Client: This site on a Lactobacillus transposase has a greasy helical stretch of methionine, leucine and alanine, with arginines and acidic residues at either end. How does a binder cover the hydrocarbon while giving the charged groups suitable partners?

The target is: LSLSAERDNVINYMEKLAMQANARSLNIYESIPGIAKTTAVRLVAELGDLRRFDTSAQIDAFVGIDPGRYQSGEKDSHLGITKHGNHLARKILYRAITQMETVKATQPCHITDYYDKKKRSSNSRGYKKIAIASVHKLIRTMFALIKHDQLYDYNVATHNQRL

The starting minibinder, 76 residues long, is: LEPLKRLAEGMKKYAGDREVDRALRFALMTISMNILTGGEKLSPEEIELYKEFYEYFKDRDKEVADLIAKVIEESQ

This is the structural model for those sequences.
Amino acid sequence: LSLSAERDNVINYMEKLAMQANARSLNIYESIPGIAKTTAVRLVAELGDLRRFDTSAQIDAFVGIDPGRYQSGEKDSHLGITKHGNHLARKILYRAITQMETVKATQPCHITDYYDKKKRSSNSRGYKKIAIASVHKLIRTMFALIKHDQLYDYNVATHNQRL
Amino acid sequence: LEPLKRLAEGMKKYAGDREVDRALRFALMTISMNILTGGEKLSPEEIELYKEFYEYFKDRDKEVADLIAKVIEESQ
């Protein structure tokens, strides 16, 4: 059992070092409304360093966002890889949308602005598509903030992000 | 330096362990990206550790190995 504990200690050290090296990314993710520290830690652990990607579409592919059964788009690189992605990362990202909705009265976010607008013009059958699109917006937001080393700012996001 | 030594020790002690390899990749990729984006250069001792990481990953994980190689190249 001490051998198992020693192995676990090595794994814990490696993960702690990785989290320390990602301290800025953690702060950036936490700055996004609805993303608590625990969620930010999980996202870093599941997604790794987003700076390794060239485009947010590559992150969509890595996550494996569900195929567009509820989307009308024809071709999109992220639609074709949902079955090969990280399903835990997907679950975390979908939950983040819900959490953003919970806190939106005090922490406004361009993603919840989009989500609410689309739900007002949609029936319940369209909600899955709206949730998927909102996760795409979250991934783009995370990627842009990481690439530019910036904390989330609602005014910047609403002027520079596509809604 | 000392964090990299401990990573190499864990790598060698648990070579081939899937969960150790995953944690090791996580740490090395992030540290390596910070080095490349921050413009720091590895010390000679750190370069030797990075060469050990490269030898370990060159046949195990091309993405990680390529990143390691880039760090070595830019530090020389």

Consultant: That depends on which side chain meets which patch, so take the edits round by round, each applied to the best design so far. All the structures and binding effects here come from computation, not measurement.

Client: The first round makes Met29Gln and Thr30Asn in binder helix 2. Met29 rests against target Arg52, while Thr30 touches target Ala21 and hydrogen-bonds to Asn22. Is binding worse or better?

Consultant: Better, by prediction, so both edits carry forward. Gln29 still lies against target Arg52 and adds hydrogen bonds to it and to the Asp49 backbone. Asn30 keeps the bond to target Asn22 and touches Ala18, though binder Asn34 loses its hydrogen bonds. An amide plausibly suits the polar edge better than methionine, but this round cannot separate the two edits.

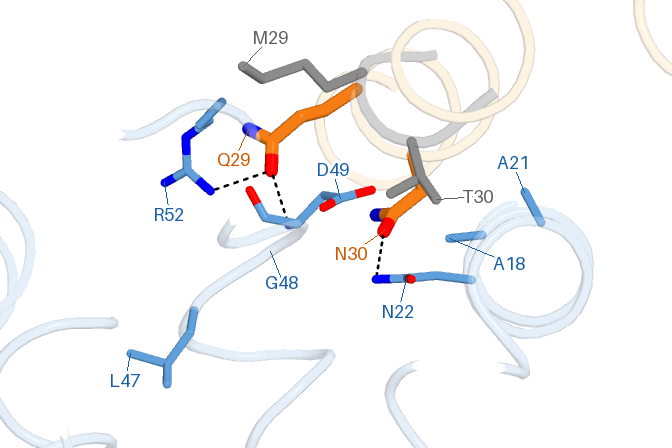
Met29Gln and Thr30Asn near target Asn22, Asp49 and Arg52, with old side chains gray, new ones orange and target residues blue. The close-ups each come from a single predicted structure, whose polar contacts are dashed; a bond that most other predictions lack is treated as absent in the text.

Client: In helix 2, Phe26 covers target Glu15, Ala18, Met19, Val44 and Ala45, Asn30 bonds to target Asn22, and Asn34 grazes target Ala21 and Arg51. How would Phe26Ala, Asn30Leu and Asn34Asp change engagement?

Consultant: They greatly weaken predicted engagement and are dropped. Ala26 reaches only target Ala45, Leu30 gains target Val44 but cannot bond to Asn22, and Asp34 makes little contact. Stripping away hydrophobic cover and a hydrogen bond together is a likely cause.

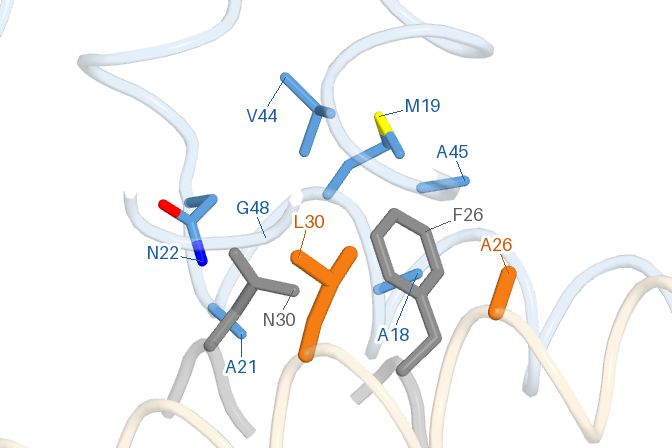
Phe26Ala and Asn30Leu beside target Ala18, Met19, Asn22, Val44 and Ala45.

Client: Gly10 in helix 1 just brushes target Val10 and Met14, and Met33 in helix 2 lies across target Asp49, Arg51 and Arg52. Do Gly10Asp and Met33Arg make the binder stickier?

Consultant: No, far less sticky in the model, so neither stays. Asp10 presses against target Val10, Arg33 finds no lasting contact, and binder Tyr14 and Gln29 lose their bonds to the target backbone. A carboxylate against hydrocarbon and a positive charge near arginines could each be costly.

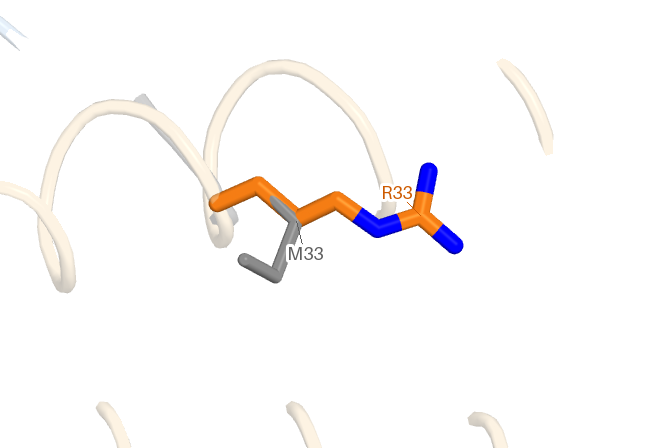
Met33Arg, with the old binder laid onto the new pose and no target residue near enough to draw.

Client: Tyr14 in helix 1 touches target Val10 and bonds to the Arg7 backbone. Gln29 bonds to target Asp49 and Arg52, and Asn30 to target Asn22. Before I put Tyr14Leu, Gln29Met and Asn30Met on the order sheet, do they hurt binding?

Consultant: Yes, predicted binding suffers badly, so leave them off. Leu14 still touches target Arg7 and Val10, Met29 only skims target Ala45, and Met30 meets target Ala18, Asn22 and Val44. The hydrogen bonds at all three positions vanish, and greasy contact apparently does not make up for them.

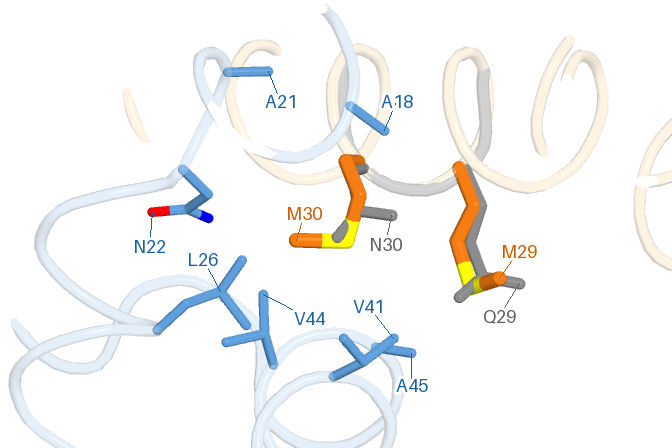
Gln29Met and Asn30Met near target Ala18, Asn22, Val44 and Ala45, with the old binder laid onto the new pose.

Client: Pro3 in helix 1 sits against target Leu17, and Gln29 has its bonds to target Asp49 and Arg52. Evaluate the effect of Pro3Val and Gln29Tyr on affinity.

Consultant: Predicted affinity falls sharply, and the pair is discarded. The binder cannot be placed reliably, so there are no new contacts to interpret. Tyrosine may be too bulky here, but the loss of proline could also matter.

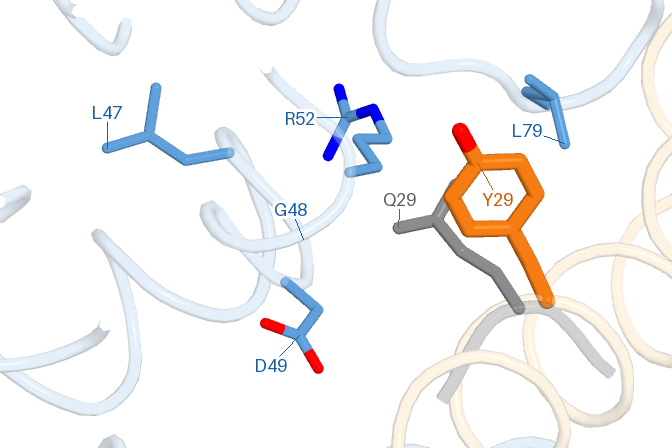
Gln29Tyr with target Leu47, Gly48, Asp49 and Arg52.

Client: Gln29Ile alone replaces that same partner of target Asp49 and Arg52. How does it compare with the best design so far?

Consultant: It probably underperforms, so Gln29 stays. Ile29 hardly reaches either target residue and has no side-chain group for hydrogen bonding. This isolated edit suggests that glutamine's reach and amide matter here.

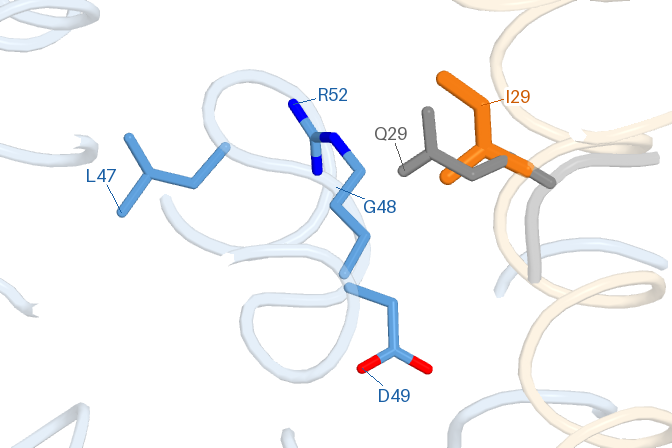
Gln29Ile beside target Gly48, Asp49 and Arg52.

Client: Arg25 in helix 2 has no consistent contact with the target. Is binding worse or better with Arg25Asn?

Consultant: Predicted binding is better, and the edit is kept. Asn25 makes no consistent contact either, so the contacts do not explain the gain.

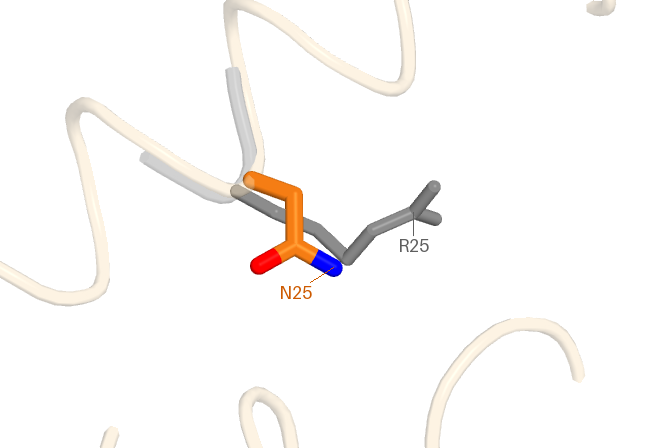
Arg25Asn, with no target residue close enough to show.

Client: Binder Asp17, in a loop, forms a salt bridge with target Arg7, and Ala27 in helix 2 touches target Met14. How would Asp17Lys and Ala27Leu change engagement?

Consultant: They are expected to weaken it severely, and neither is kept. No dependable bound arrangement emerges. Lysine might repel target Arg7, and leucine might crowd a close approach between helices, but both are conjectures.

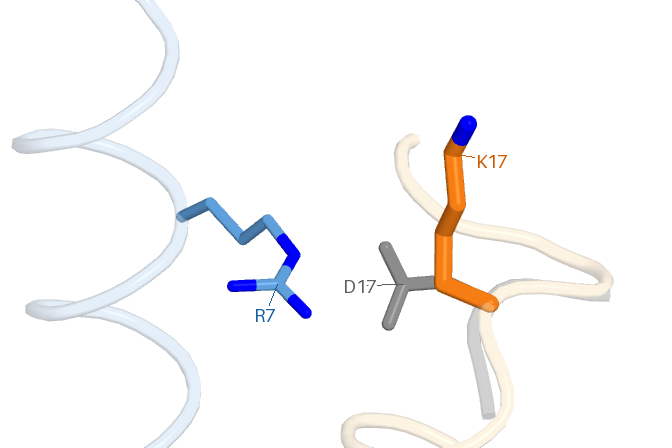
Asp17Lys beside target Arg7, with the variant laid onto the earlier design's pose.

Client: Binder Phe26 spans target Glu15, Ala18, Met19, Val44 and Ala45. Does Phe26Leu make the binder stickier?

Consultant: No, about equally sticky by prediction, so Phe26 remains. Leu26 touches just target Ala18 and Ala45, and binder Tyr14 loses its bond to the target backbone. Covering those alanines may be enough, without an aromatic ring.

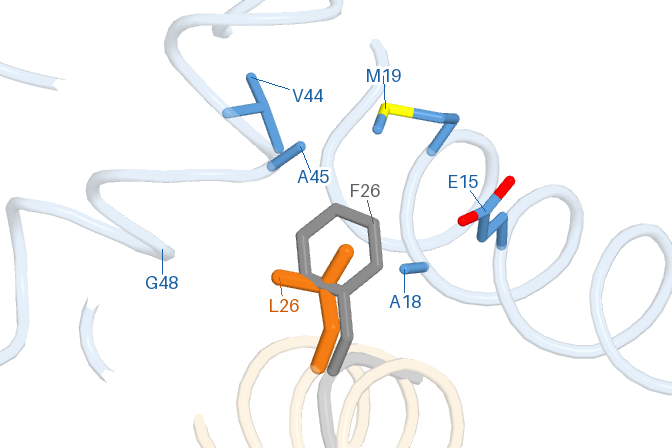
Phe26Leu among target Glu15, Ala18, Met19, Val44 and Ala45.

Client: Lys13 in helix 1 forms a salt bridge with target Glu6. In helix 2, Glu19 pairs with target Arg7, and Val20 touches target Ile11 and Met14. Before I order Lys13Arg, Glu19Arg and Val20Met, do they hurt binding?

Consultant: Yes, computed binding suffers, and they are set aside. Arg13 scarcely meets target Glu6. Arg19 bridges to target Asp8 and touches Ile11 but sits near the positive Arg7, while Met20 retains only target Met14. The new charge pair probably fails to repay the disrupted ones.

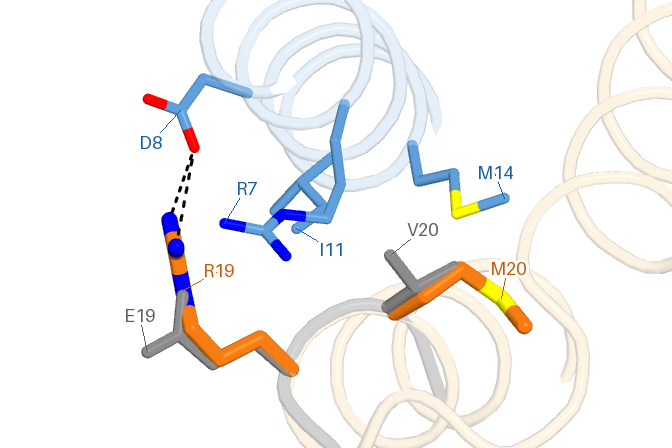
Glu19Arg and Val20Met near target Arg7, Asp8, Ile11 and Met14.

Client: Phe26 covers the patch around target Ala18 and Ala45, Asn30 touches target Ala18 and bonds to Asn22, and Val64 in helix 4 has no stable target contact. What do Phe26Leu, Asn30Thr and Val64Ala do to affinity?

Consultant: Predicted affinity increases, and all three carry forward. Leu26 rests on target Ala18 and Ala45, Thr30 on target Ala21 and Asn22, and Ala64 still has no partner. Binder Arg22 and Asn34 gain hydrogen bonds to the target backbone at Ala45 and Ala21, respectively. Helix 2 may seat better, but no single edit earns the credit, and Phe26Leu alone is neutral.

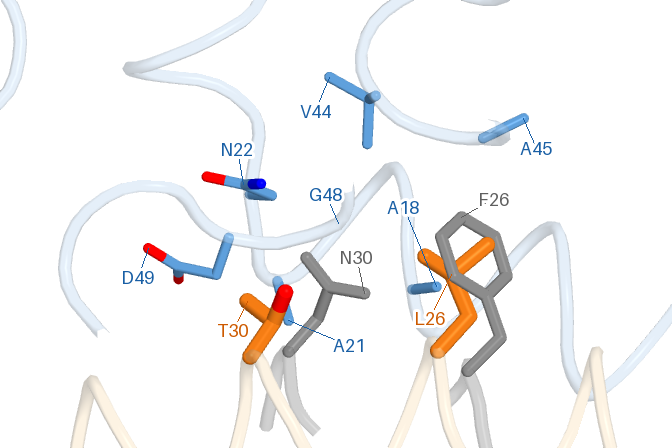
Phe26Leu and Asn30Thr beside target Ala18, Ala21, Asn22 and Ala45.

Client: Thr30 now lies against target Ala21 and Asn22. Evaluate Thr30Ser against the best design so far.

Consultant: It probably matches it, and Thr30 stays. Ser30 gives up that packing but hydrogen-bonds to target Asn22, while binder Leu26 slips off target Ala45. The bond may roughly offset the lost contact.

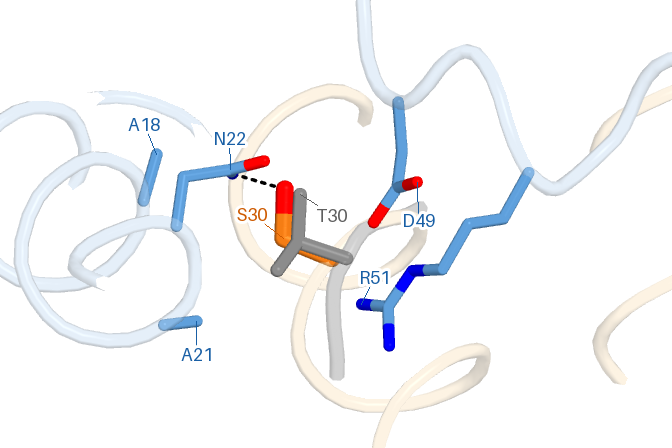
Thr30Ser near target Ala18, Ala21 and Asn22.

Client: Met11 in helix 1 grazes target Met14, Ala23 in helix 2 sits against that same methionine, and Thr30 touches target Ala21 and Asn22. Is binding worse or better with Met11Leu, Ala23Lys and Thr30Arg?

Consultant: Much worse, the prediction says, so none is adopted. Leu11 remains marginal, while Lys23 and Arg30 gain salt bridges to target Glu15 and Asp49. However, binder Ile31 leaves target Leu17, and binder Asn34 loses its backbone partner. Long charged side chains may disturb the seating of helix 2 by more than their salt bridges repay.

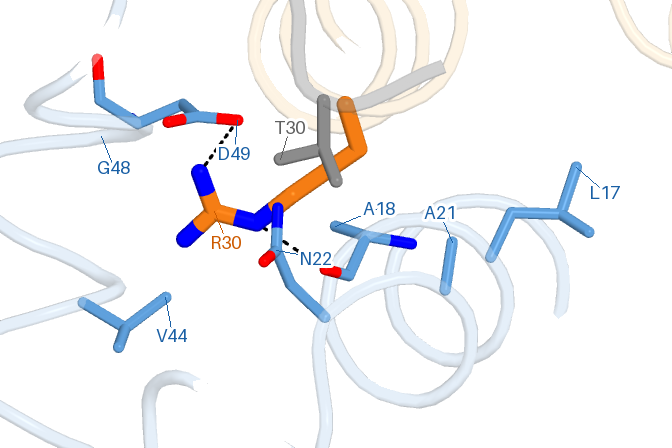
Thr30Arg among target Leu17, Ala21, Asn22 and Asp49.

Client: Pro3 touches target Leu17, Leu24 in helix 2 touches target Met14, and Met33 spans target Asp49, Arg51 and Arg52. How would Pro3Asp, Leu24Val and Met33Glu change engagement?

Consultant: Modelled engagement weakens greatly, and they are dropped. Asp3 nearly loses target Leu17, although Val24 and Glu33 keep their neighbours. Binder Ile31 also leaves that leucine, and binder Tyr14 and Thr37 lose hydrogen bonds while Arg6 and Thr30 gain them. Uncovering target Leu17, or putting an acid beside Asp49, could be responsible.

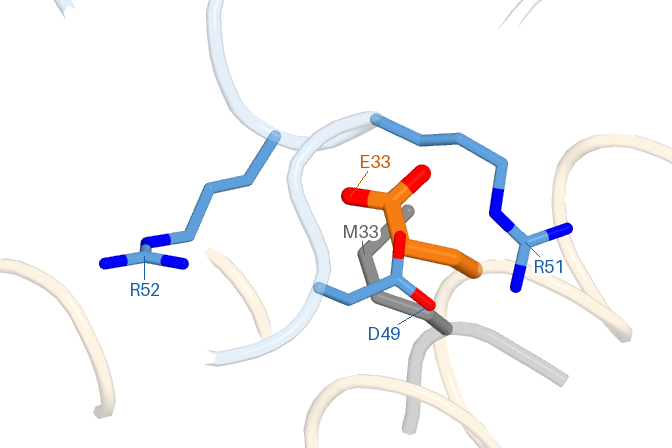
Met33Glu with target Asp49, Arg51 and Arg52.

Client: In the current binder, Gln29 bonds to target Arg52 and the Asp49 backbone. Does Gln29Ile make this version stickier?

Consultant: No, it is predicted to be less sticky, so glutamine stays. Ile29 does lean on target Arg52 this time, and binder Thr30 gains a bond to target Asn22. That packing seems a poor substitute for glutamine's hydrogen bonds.

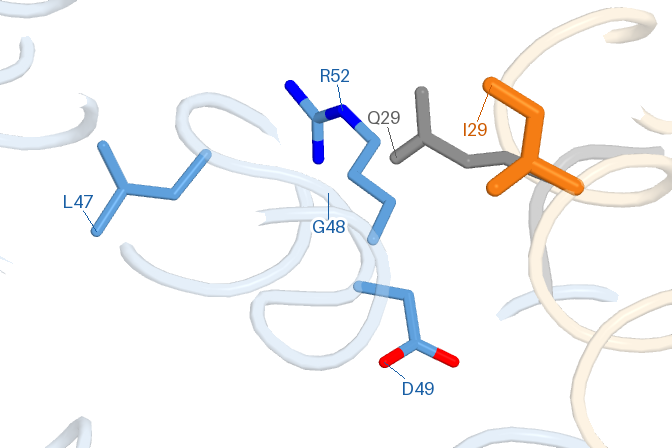
Gln29Ile near target Leu47, Asp49 and Arg52.

Client: Binder Met33 lies over target Asp49, Arg51 and Arg52. Before Met33Asn goes on the order sheet, does it hurt binding?

Consultant: Yes, expected binding suffers, so Met33 is retained. Asn33 hydrogen-bonds to target Asp49 and touches Arg51 but no longer reaches Arg52. Methionine's long, flexible chain probably fits better along the hydrocarbon stems of those arginines.

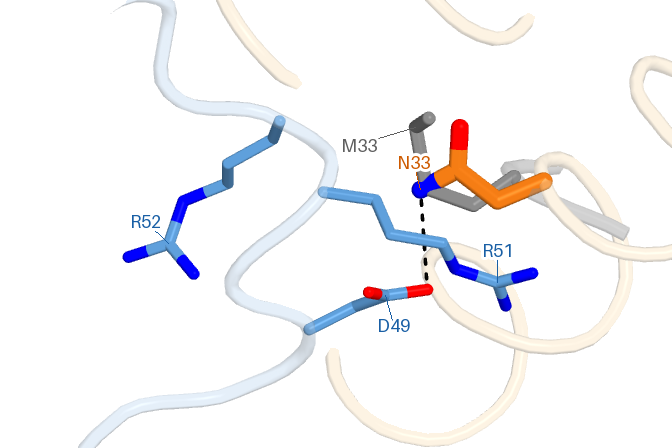
Met33Asn beside target Asp49, Arg51 and Arg52.

Client: Which design comes out best overall?

Consultant: The one from round eleven, which is predicted to be far better than the start. It carries Arg25Asn, Phe26Leu, Met29Gln and Val64Ala, with position 30 back at threonine.

Its sequence is: LEPLKRLAEGMKKYAGDREVDRALNLALQTISMNILTGGEKLSPEEIELYKEFYEYFKDRDKEAADLIAKVIEESQ

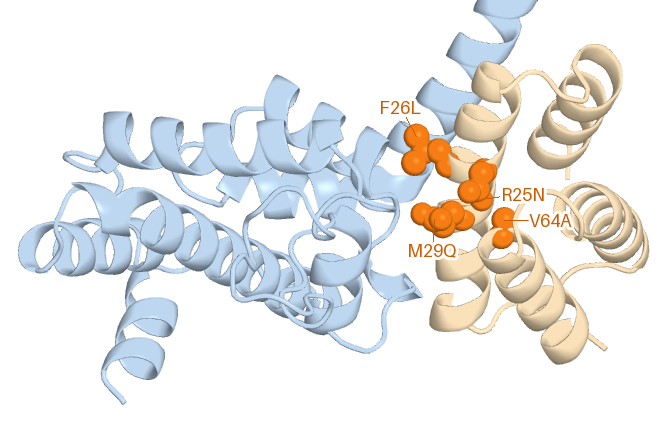
The whole final complex, with the target pale blue, the binder pale orange and side chains that differ from the start as orange spheres.

Client: So what does this target want from a binder?

Consultant: The predictions favor a nonpolar centre with matched polar ends. Binder Pro3, Leu7, Val20, Ala23, Leu24, Ala27 and Ile31 cover target Ile11, Met14, Leu17 and Ala18. At one end, binder Lys13 pairs with target Glu6, while binder Asp17, Glu19 and Tyr14 hold target Arg7. At the other, binder Arg22 pairs with target Glu46, binder Glu63 with target Arg52, and binder Asn34 and Thr37 bond to target Arg51. Those roles rest on modelled contacts, since none of these positions is edited alone.

The single edits give firmer guidance. They favor hydrogen-bonding glutamine over isoleucine at binder position 29, long methionine over asparagine at 33, and, for unclear reasons, asparagine over arginine at 25. Position 26 accepts leucine or phenylalanine, and 30 accepts a small polar residue such as threonine or serine.

With less certainty, because the edits come in groups, the predictions disfavor alanine at 26, large side chains at 30, charges at 33 or against the greasy centre, and positive residues facing target Arg7. An added salt bridge or hydrogen bond need not improve a design when existing packing is lost with it.